# Reading an antibody interface with 4a-hydroxytetrahydrobiopterin dehydratase

The starting design is an antibody Fv that rests both variable domains, VH and VL, against a bacterial 4a-hydroxytetrahydrobiopterin dehydratase.

Target: MTSLNEKTCIPCQGGFPPLPMDEKIQLKDQLDPRWSFTNDKKRLSLELACDKFNQPMAIANEIAKVADEQWHHPDLFISFGKLKVDLWTHKIDDLVESDFIFASKIDQILKSHKL

Starting design: VH: QVQLQQSDAELVKPGASVKISCKASGYTLTNPYLHWVKQKPEQGLEWIGYIDIGDGDTKYNEKFKGKATLTADKSSSTAYMQLNSLTSEDSAVYFCKMHGSGYWGQGTTLTVSS VL: DIVMTQSQKFMSTSLGNRVSVTCKASQNVNNVVAWFQQKPGQSPKTLIYSASDRYSGVPDRFTGSGSGTDFTLTINNVQSEDLAEYFCQQAYTLELTFGGGTKLEIK

Backbone model:
């Protein structure tokens, strides 16, 4: 059995259907509980209190490396003491499994920062 | 659908140890965090700790360090909690639960009595 | 650590009424709050997650609201089967903390 964070994101070519609600809930239960559904459960959002500006920037840089490796890119918002991550599949304006896979990889980054 | 099946109720003497199991089944068998919670009669829920079933990483409520030891067997999707040096204060119902909003086990009643 | 406070330990109501159970966090937990129902002799059952999202199979008369530090579980049109204890929980940290519970009695 492969943990969600060990899977690889599949690049979206615009052909993937959005996940049914029950699958969204089941996948979200595998994520850090600080992830929340937004936009009528069509997006995932994570908002973290961080230390100063350098910590959220360092985390964002690690996320950027994973985003380019997986070819799956979140929106990142950085301010003093704060990191916000918004994640969805833009081409369908909804969520697919790759969004949850990516969120679980972010969870591993946070774990390494003891967050 | 995920199910958490806990081991049967235990009646033990003070000073003994007990090991409670929690077996996960269903299509989300590898939820990374499984939590243990204590509930005494007429008292609230008390978090004991978690274990990441995937890699064995654990964290404990400071109150339960030295009392509880959490382990897991990834191949059987089973988490274990060992409680040591039992006293009457350890008599309670113990739950396992999936992380966040996840599913709860049915509970395991532990009675410590001479 | 984060303390979750349910100021009302007991509430009493009549069938068909509307009741609200409150929960206050000692510091900001965003919307990372769940509500559980526990009937006598049973394990807790998840009602609400992420402050306002209803778990699968939960009747729509259960609604959750709030963010930050103040959270509310509202039960509309109370039914006899709603006799239970209700707990809030924050999971903003991996160290879970629970409210002290609110027992709902139905006249």
């Amino acid at each position: 059995m492969t943990s969600l964070n060990e899977k690889t994101c599949i690049p979206c070519q615009g052909g993937f259907p959005p996940l049914p609600m029950d699958e969204k809930i089941q996948l979200k239960d595998q994520l850090d509980p600080r992830w929340s559904f937004t936009n009528d459960k069509k997006r995932l959002s994570l908002e973290l209190a961080c230390d100063k500006f350098n910590q959220p920037m360092a985390i964002a840089n690690e996320i950027a490396k994973v985003a380019d490796e997986q070819w799956h890119h979140p929106d990142l918002f950085i301010s003093f003491g704060k990191l916000k991550v918004d994640l969805w599949t833009h081409k369908i304006d909804d969520l697919v499994e790759s969004d949850f896979i990516f969120a679980s990889k972010i969870d591993q980054i946070l774990k390494s920062h003891k967050l | 659908q995920v199910q958490l099946q806990q081991s049967d109720a235990e009646l033990v003497k003070p000073g003994a140890s007990v090991k409670i199991s929690c077996k996960a089944s269903g299509y989300t068998l590898t939820n990374p965090y499984l939590h243990w919670v204590k509930q005494k009669p007429e008292q609230g829920l008390e978090w004991i700790g978690y274990i990441d079933i995937g890699d064995g990483d654990t964290k404990y409520n400071e109150k339960f360090k030295g009392k509880a030891t959490l382990t897991a067997d990834k191949s059987s999707s089973t988490a274990y909690m060992q409680l040591n040096s039992l006293t009457s204060e350890d008599s309670a119902v113990y739950f396992c639960k999936m992380h966040g909003s996840g599913y709860w086990g049915q509970g395991t009643t532990l009675t410590v009595s001479s | 650590d984060i303390v979750m406070t349910q100021s009302q330990k007991f509430m009493s109501t009549s069938l068909g009424n509307r009741v609200s159970v409150t929960c206050k966090a000692s510091q900001n937990v965003n919307n990372v709050v769940a509500w559980f129902q526990q009937k006598p002799g049973q394990s807790p059952k998840t009602l609400i997650y992420s402050a306002s999202d209803r778990y699968s199979g939960v009747p729509d008369r259960f609604t959750g609201s709030g963010s930050g530090t103040d959270f509310t579980l509202t039960i509309n049109n109370v039914q006899s089967e709603d006799l239970a204890e209700y707990f809030c929980q924050q999971a903003y940290t991996l160290e879970l903390t629970f409210g002290g519970g609110t027992k709902l009695e139905i006249k």

Numbering runs sequentially along each chain. VH D52, D55 and D57 form salt bridges with target K111, while VH H99, VL V32 and VL A91 gather around target P33. VL Y49 lies against target F37, VL D53 pairs with target K41, and VH S101 hydrogen-bonds to target D29.

Every verdict on binding comes from rating a predicted interface, so structures and outcomes alike are computed, not measured. Each round is compared with the working design, the best so far.

## Round 1: VL N30K

With VL N30K, the design ranks lower and is set aside. The asparagine hydrogen-bonds to the backbone of target E47. The longer lysine may fail to replace that bond in this setting, but the new complex is too uncertain to tell.

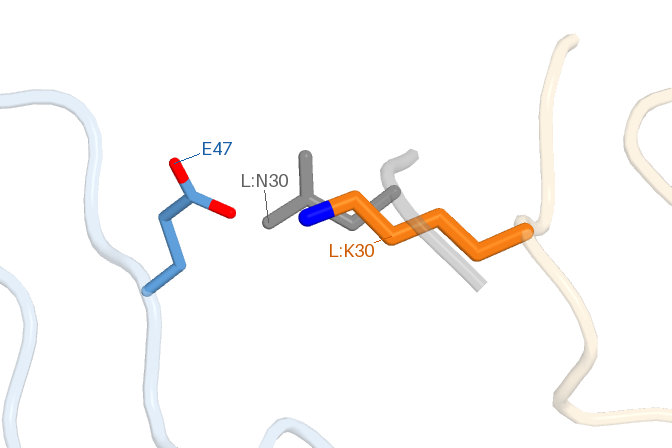
VL N30K beside target E47, with the old side chain gray, the new one orange and target residues blue. Only one of the repeated predictions is pictured each time, with dashes for its possible hydrogen bonds; the description keeps to bonds found in a majority of the models.

## Round 2: VL V32Y

Predicted affinity falls with VL V32Y, so valine stays. Its compact side chain fits against target P33 and R34. No reliable placement emerges for the variant, though a plausible reading is that the tyrosine ring needs more room than this spot offers.

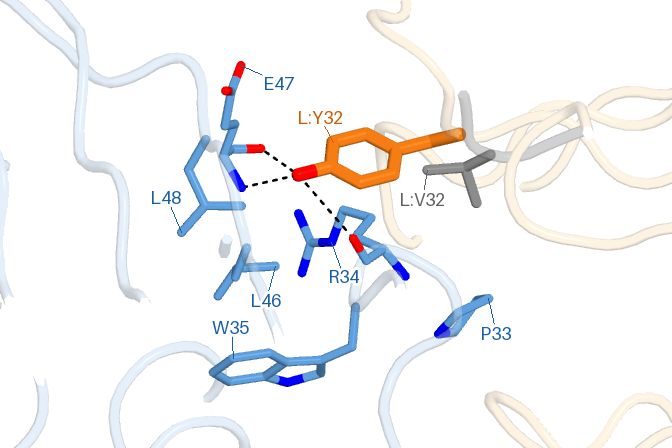
VL V32Y with target P33, R34, W35 and nearby residues.

## Round 3: VL L94R

VL L94R ranks far higher and becomes the working design. The leucine in CDR-L3 only grazes target D32, whereas arginine hydrogen-bonds to the backbone of target L115. Elsewhere, VL Y55 settles against target D29, and VH D57 loses its salt bridge to target K111.

Arginine's reach and hydrogen-bond donors may explain the gain. It also sits close to the like charge of target R34, however, so the contacts do not fully account for so large an effect.

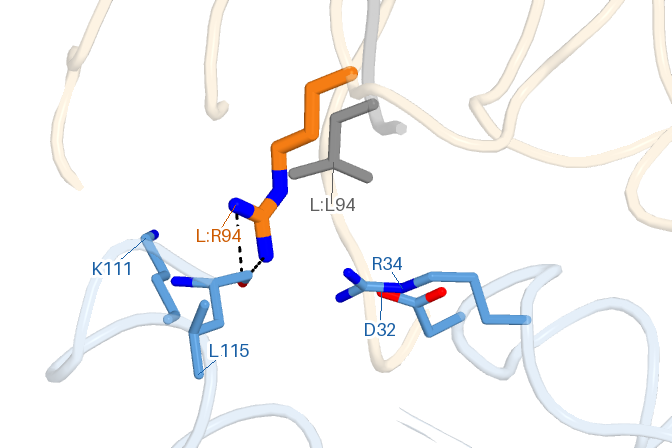
VL L94R among target D32, R34, K111 and L115.

## Round 4: VL N30D, Y55M and S56V

Together, VL N30D, Y55M and S56V have a strongly negative predicted effect, and none is kept. VL Y55 lies against target I25 and D29 and hydrogen-bonds to the latter, while methionine makes no lasting contact. VL V56 fits more closely against target D22 and I25 than serine does, and VL position 30 stays marginal. Losing the tyrosine's ring and hydroxyl is the likeliest cause, though it is not isolated.

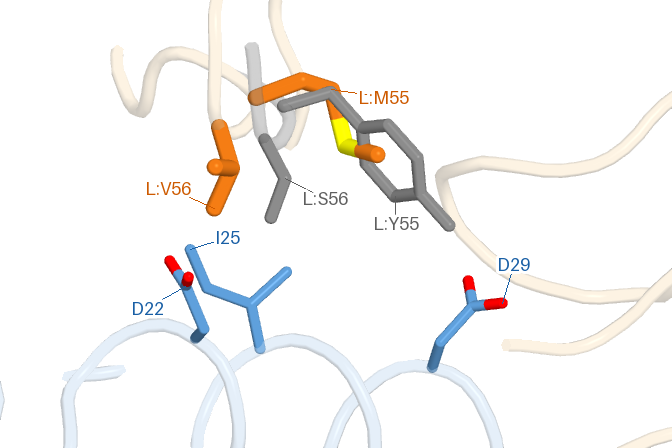
VL S56V and Y55M facing target D22, I25 and D29.

## Round 5: VH N31T

VH N31T leaves predicted affinity about level and is not adopted. In the working design the asparagine has no stable partner, and threonine adds a hydrogen bond to target N5. Such a bond may gain little because both groups must first give up bonds to water.

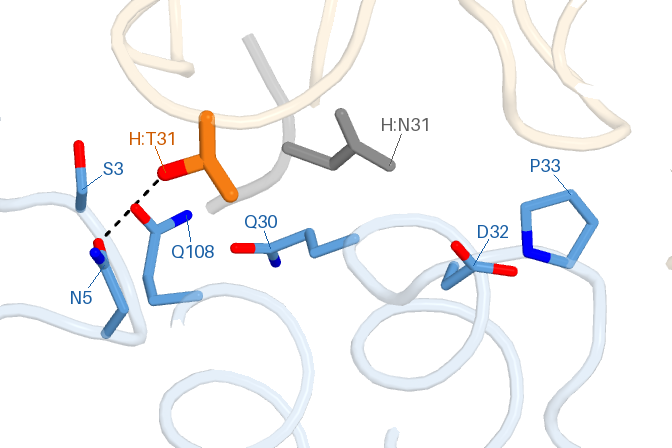
VH N31T with target S3, N5, Q30 and their surroundings.

## Round 6: VL E95L

The design carrying VL E95L ranks lower, so glutamate remains. Neither side chain consistently meets the target, which suggests an indirect effect. VH T30 gains contacts with target Q30 and Q108, but VL Y49 leaves target F37, and VL Y55 loses its packing and hydrogen bond with target D29. The VL losses may outweigh the VH gains.

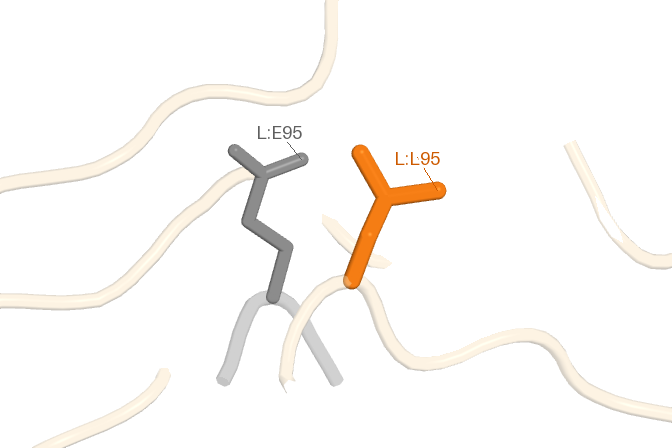
VL E95L, with no target residue near enough to draw.

## Round 7: VH L29G, VL N31G and VL D53E

Combining VH L29G with VL N31G and D53E makes predicted affinity fall sharply, and the set is dropped. VL E53 preserves the salt bridge to target K41, but VL G31 loses the hydrogen bond to target S36, and VH G29 only brushes target S3. VL Y49 and Y55 lose packing against target F37 and D29 respectively, despite new VH contacts elsewhere. The glycines may loosen their loops, but individual effects cannot be separated.

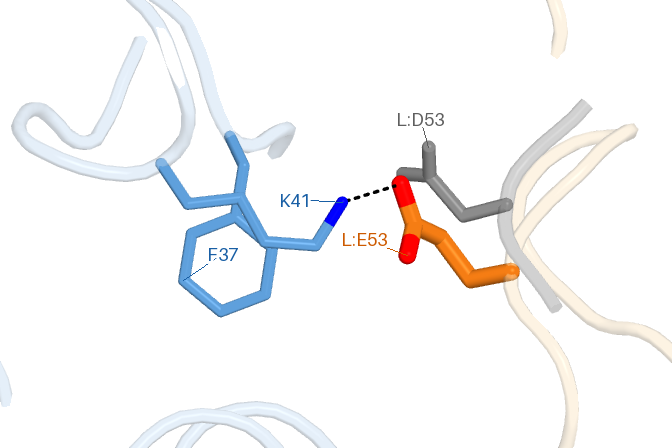
VL D53E near target F37 and K41.

## Round 8: VH S101P

The predicted effect of VH S101P is positive, and it joins the working design. Serine hydrogen-bonds to target D29, whereas proline hardly reaches it, so the contacts do not explain the gain. Proline restricts backbone rotation and may hold this short CDR-H3 in a favorable shape.

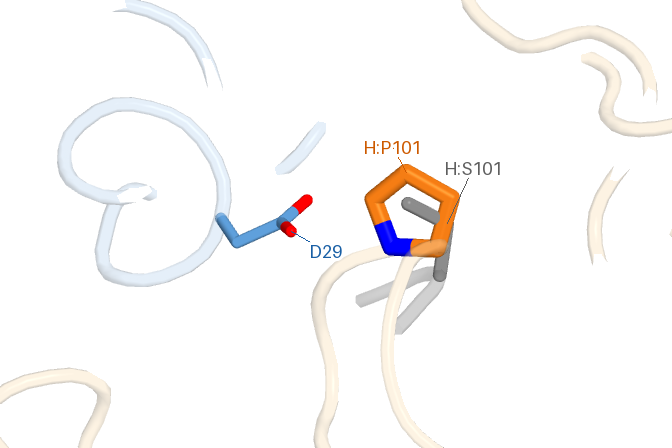
VH S101P beside target D29.

## Round 9: VH D52N, VH D57H and VL Y49L

With VH D52N, VH D57H and VL Y49L, the design ranks far lower and is discarded. The substitutions remove negative charge near target K111, including its salt-bridge partner VH D52, and take away the ring lying against target K28 and F37. Either loss could matter, but the variant has no dependable modelled arrangement.

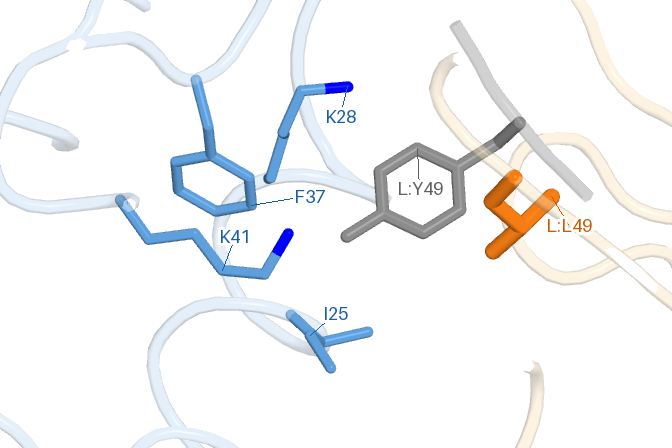
VL Y49L with target I25, K28, F37 and K41.

## Round 10: VL N30K

On the current working design, VL N30K ranks about the same and is not retained. Asparagine and lysine both merely skim target E47, and VH T30 loses contact with target L4. Unlike in round 1, the asparagine has no backbone hydrogen bond to give up, which may be why the same substitution is now tolerated.

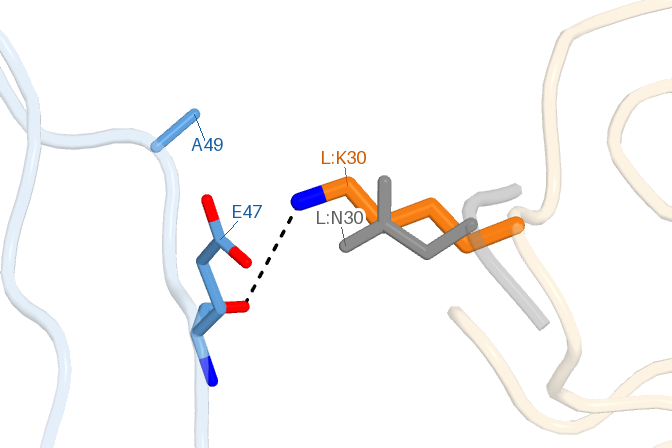
VL N30K near target E47 and A49.

## Round 11: VL Y49H

Predicted affinity falls steeply with VL Y49H, so tyrosine stays. This framework residue covers target K28 and F37, while the smaller, more polar histidine only grazes K28. Hydrogen bonds from VH G102 to target D29 and VL S56 to target D22 also disappear. New ones from VL N30 and S50 apparently cannot compensate, suggesting that the broad ring helps seat the surrounding interface.

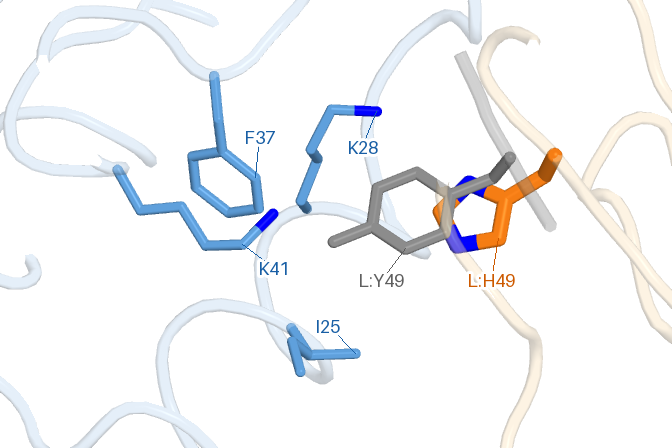
VL Y49H facing target I25, K28, F37 and K41.

## Round 12: VH G100R, VL N31S and VL V32A

VH G100R, VL N31S and VL V32A together rank far lower and are left behind. In the working design, VH G100 sits lightly by target D29 and P33, VL N31 bonds to target S36, and VL V32 meets target P33 and R34. Arginine could crowd the interface while the shorter VL side chains leave gaps, but the variant's placement is too uncertain to confirm either idea.

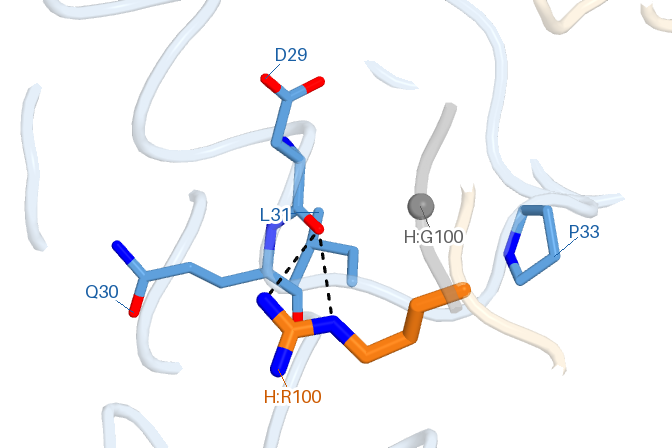
VH G100R with target D29, Q30, L31 and P33.

## Round 13: VL A91V

VL A91V has a large negative predicted effect, and alanine is kept. Both residues touch target P33, but with valine, VL Y49 leaves target F37, VL Y55 leaves target I25, and VH G102 loses its backbone bond to target D29. VL N30 gains a bond to target E47. The extra bulk probably nudges the partners out of register.

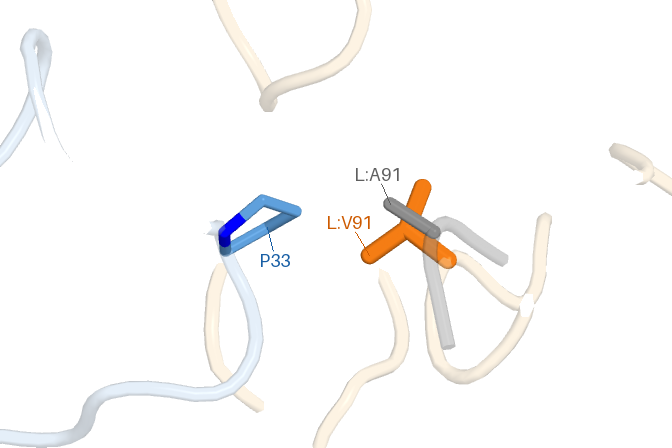
VL A91V against target P33.

## Round 14: VH D52L, VL N31T and VL A91D

When VH D52L accompanies VL N31T and A91D, predicted affinity falls a long way, and the working design stands. The set removes a salt-bridge partner of target K111, alters the residue bonding to target S36, and puts a charge where alanine meets the nonpolar target P33. Each is a plausible cost, and no trustworthy structure is available to distinguish them.

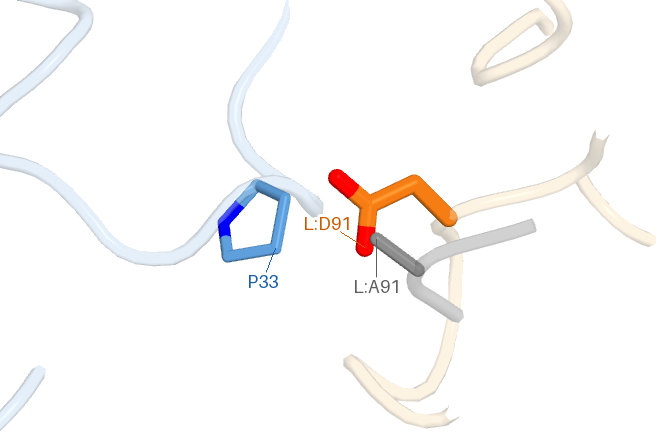
VL A91D beside target P33.

## Round 15: VH Y27S, VL S56H and VL R94Y

The combination of VH Y27S, VL S56H and VL R94Y ranks far lower and is rejected. VH S27 gives up light contacts with target Q26 and Q30, and VL H56 loses the hydrogen bond to target D22. VL Y94 bonds to target D32 in place of L115. Packing against target F37 and I25 is lost too, so the cost may be spread over several sites.

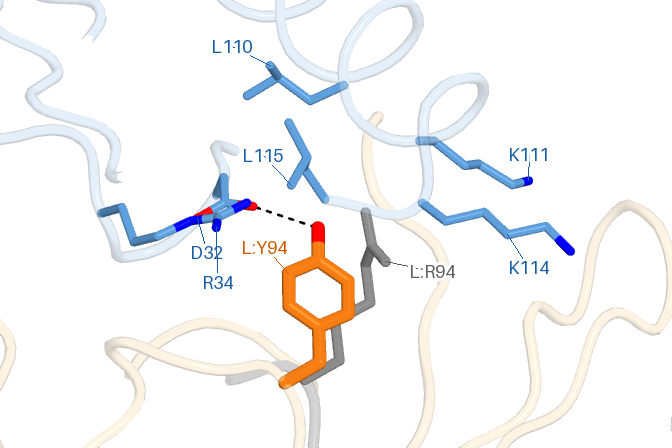
VL R94Y with target D32, R34, L115 and neighboring residues.

## Round 16: VL Y49N

For VL Y49N the predicted effect is negative, and tyrosine again remains. Asparagine gives up the packing against target K28 and F37 and scarcely meets target D29. As with histidine, VL N30 and S50 gain hydrogen bonds while VH G102 loses its own. Both results suggest that a smaller polar residue cannot replace tyrosine's surface.

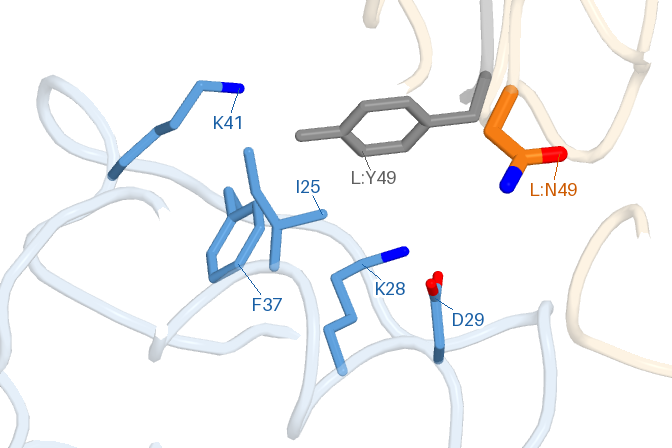
VL Y49N among target I25, K28, D29, F37 and K41.

## Round 17: VH T28L, VH H99Q and VL N30K

Predicted affinity rises with VH T28L, VH H99Q and VL N30K, and all are carried forward. VH L28 extends threonine's contact with target M1 to include S3. VH Q99 still rests on target P33, VL K30 remains peripheral, and VH P101 now lies against target D29. Broader packing may explain the gain, but no single substitution can claim it.

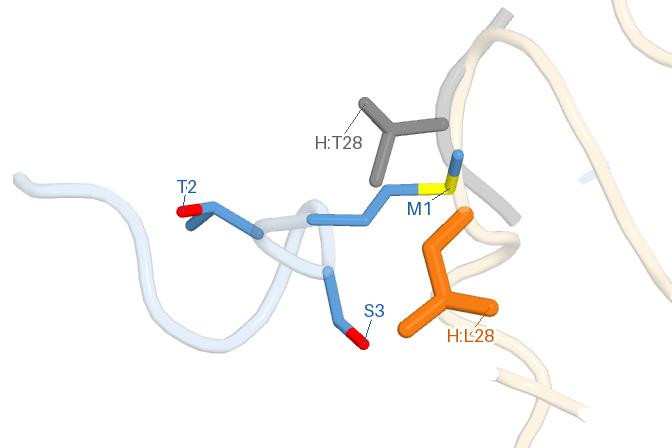
VH T28L beside target M1, T2 and S3.

## The final design and what the target wants

The best design overall carries VH T28L, H99Q and S101P with VL N30K and L94R. It ranks far higher than the start, and its interface is predicted with confidence.

Final design: VH: QVQLQQSDAELVKPGASVKISCKASGYLLTNPYLHWVKQKPEQGLEWIGYIDIGDGDTKYNEKFKGKATLTADKSSSTAYMQLNSLTSEDSAVYFCKMQGPGYWGQGTTLTVSS VL: DIVMTQSQKFMSTSLGNRVSVTCKASQNVKNVVAWFQQKPGQSPKTLIYSASDRYSGVPDRFTGSGSGTDFTLTINNVQSEDLAEYFCQQAYTRELTFGGGTKLEIK

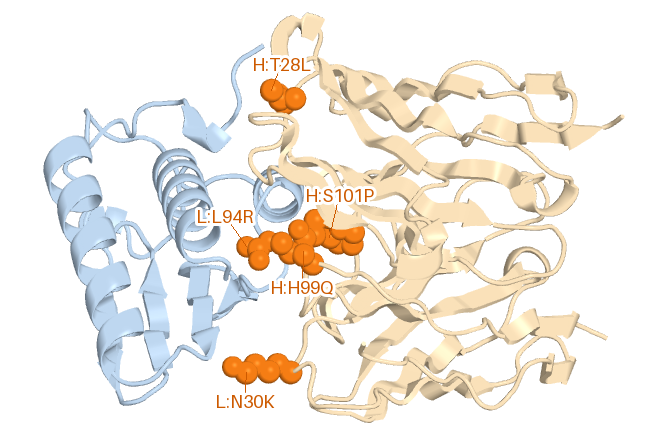
The whole final complex, with the target pale blue, the binder pale orange and side chains that differ from the start as orange spheres.

The predictions favor tyrosines at VL 49 and 55, covering target I25, K28, D29 and F37. Their packing is repeatedly lost in lower-ranking designs, even when the substitution lies elsewhere. Around target P33, the preference is for compact nonpolar residues, as in VL V32 and A91.

Polar partners complete the modelled interface. Acidic VH D52 and D55 meet target K111, and VL D53 meets target K41. VL N31 and S56 hydrogen-bond to target S36 and D22 respectively, and the VH G102 backbone bonds to target D29, though none of these positions is tested alone. The clearest individual gains come from arginine at VL 94, reaching the backbone of target L115, and proline at VH 101.

The predictions argue against adding bulk beside target P33, shrinking VL Y49, or accepting new hydrogen bonds at the expense of the tyrosines' packing.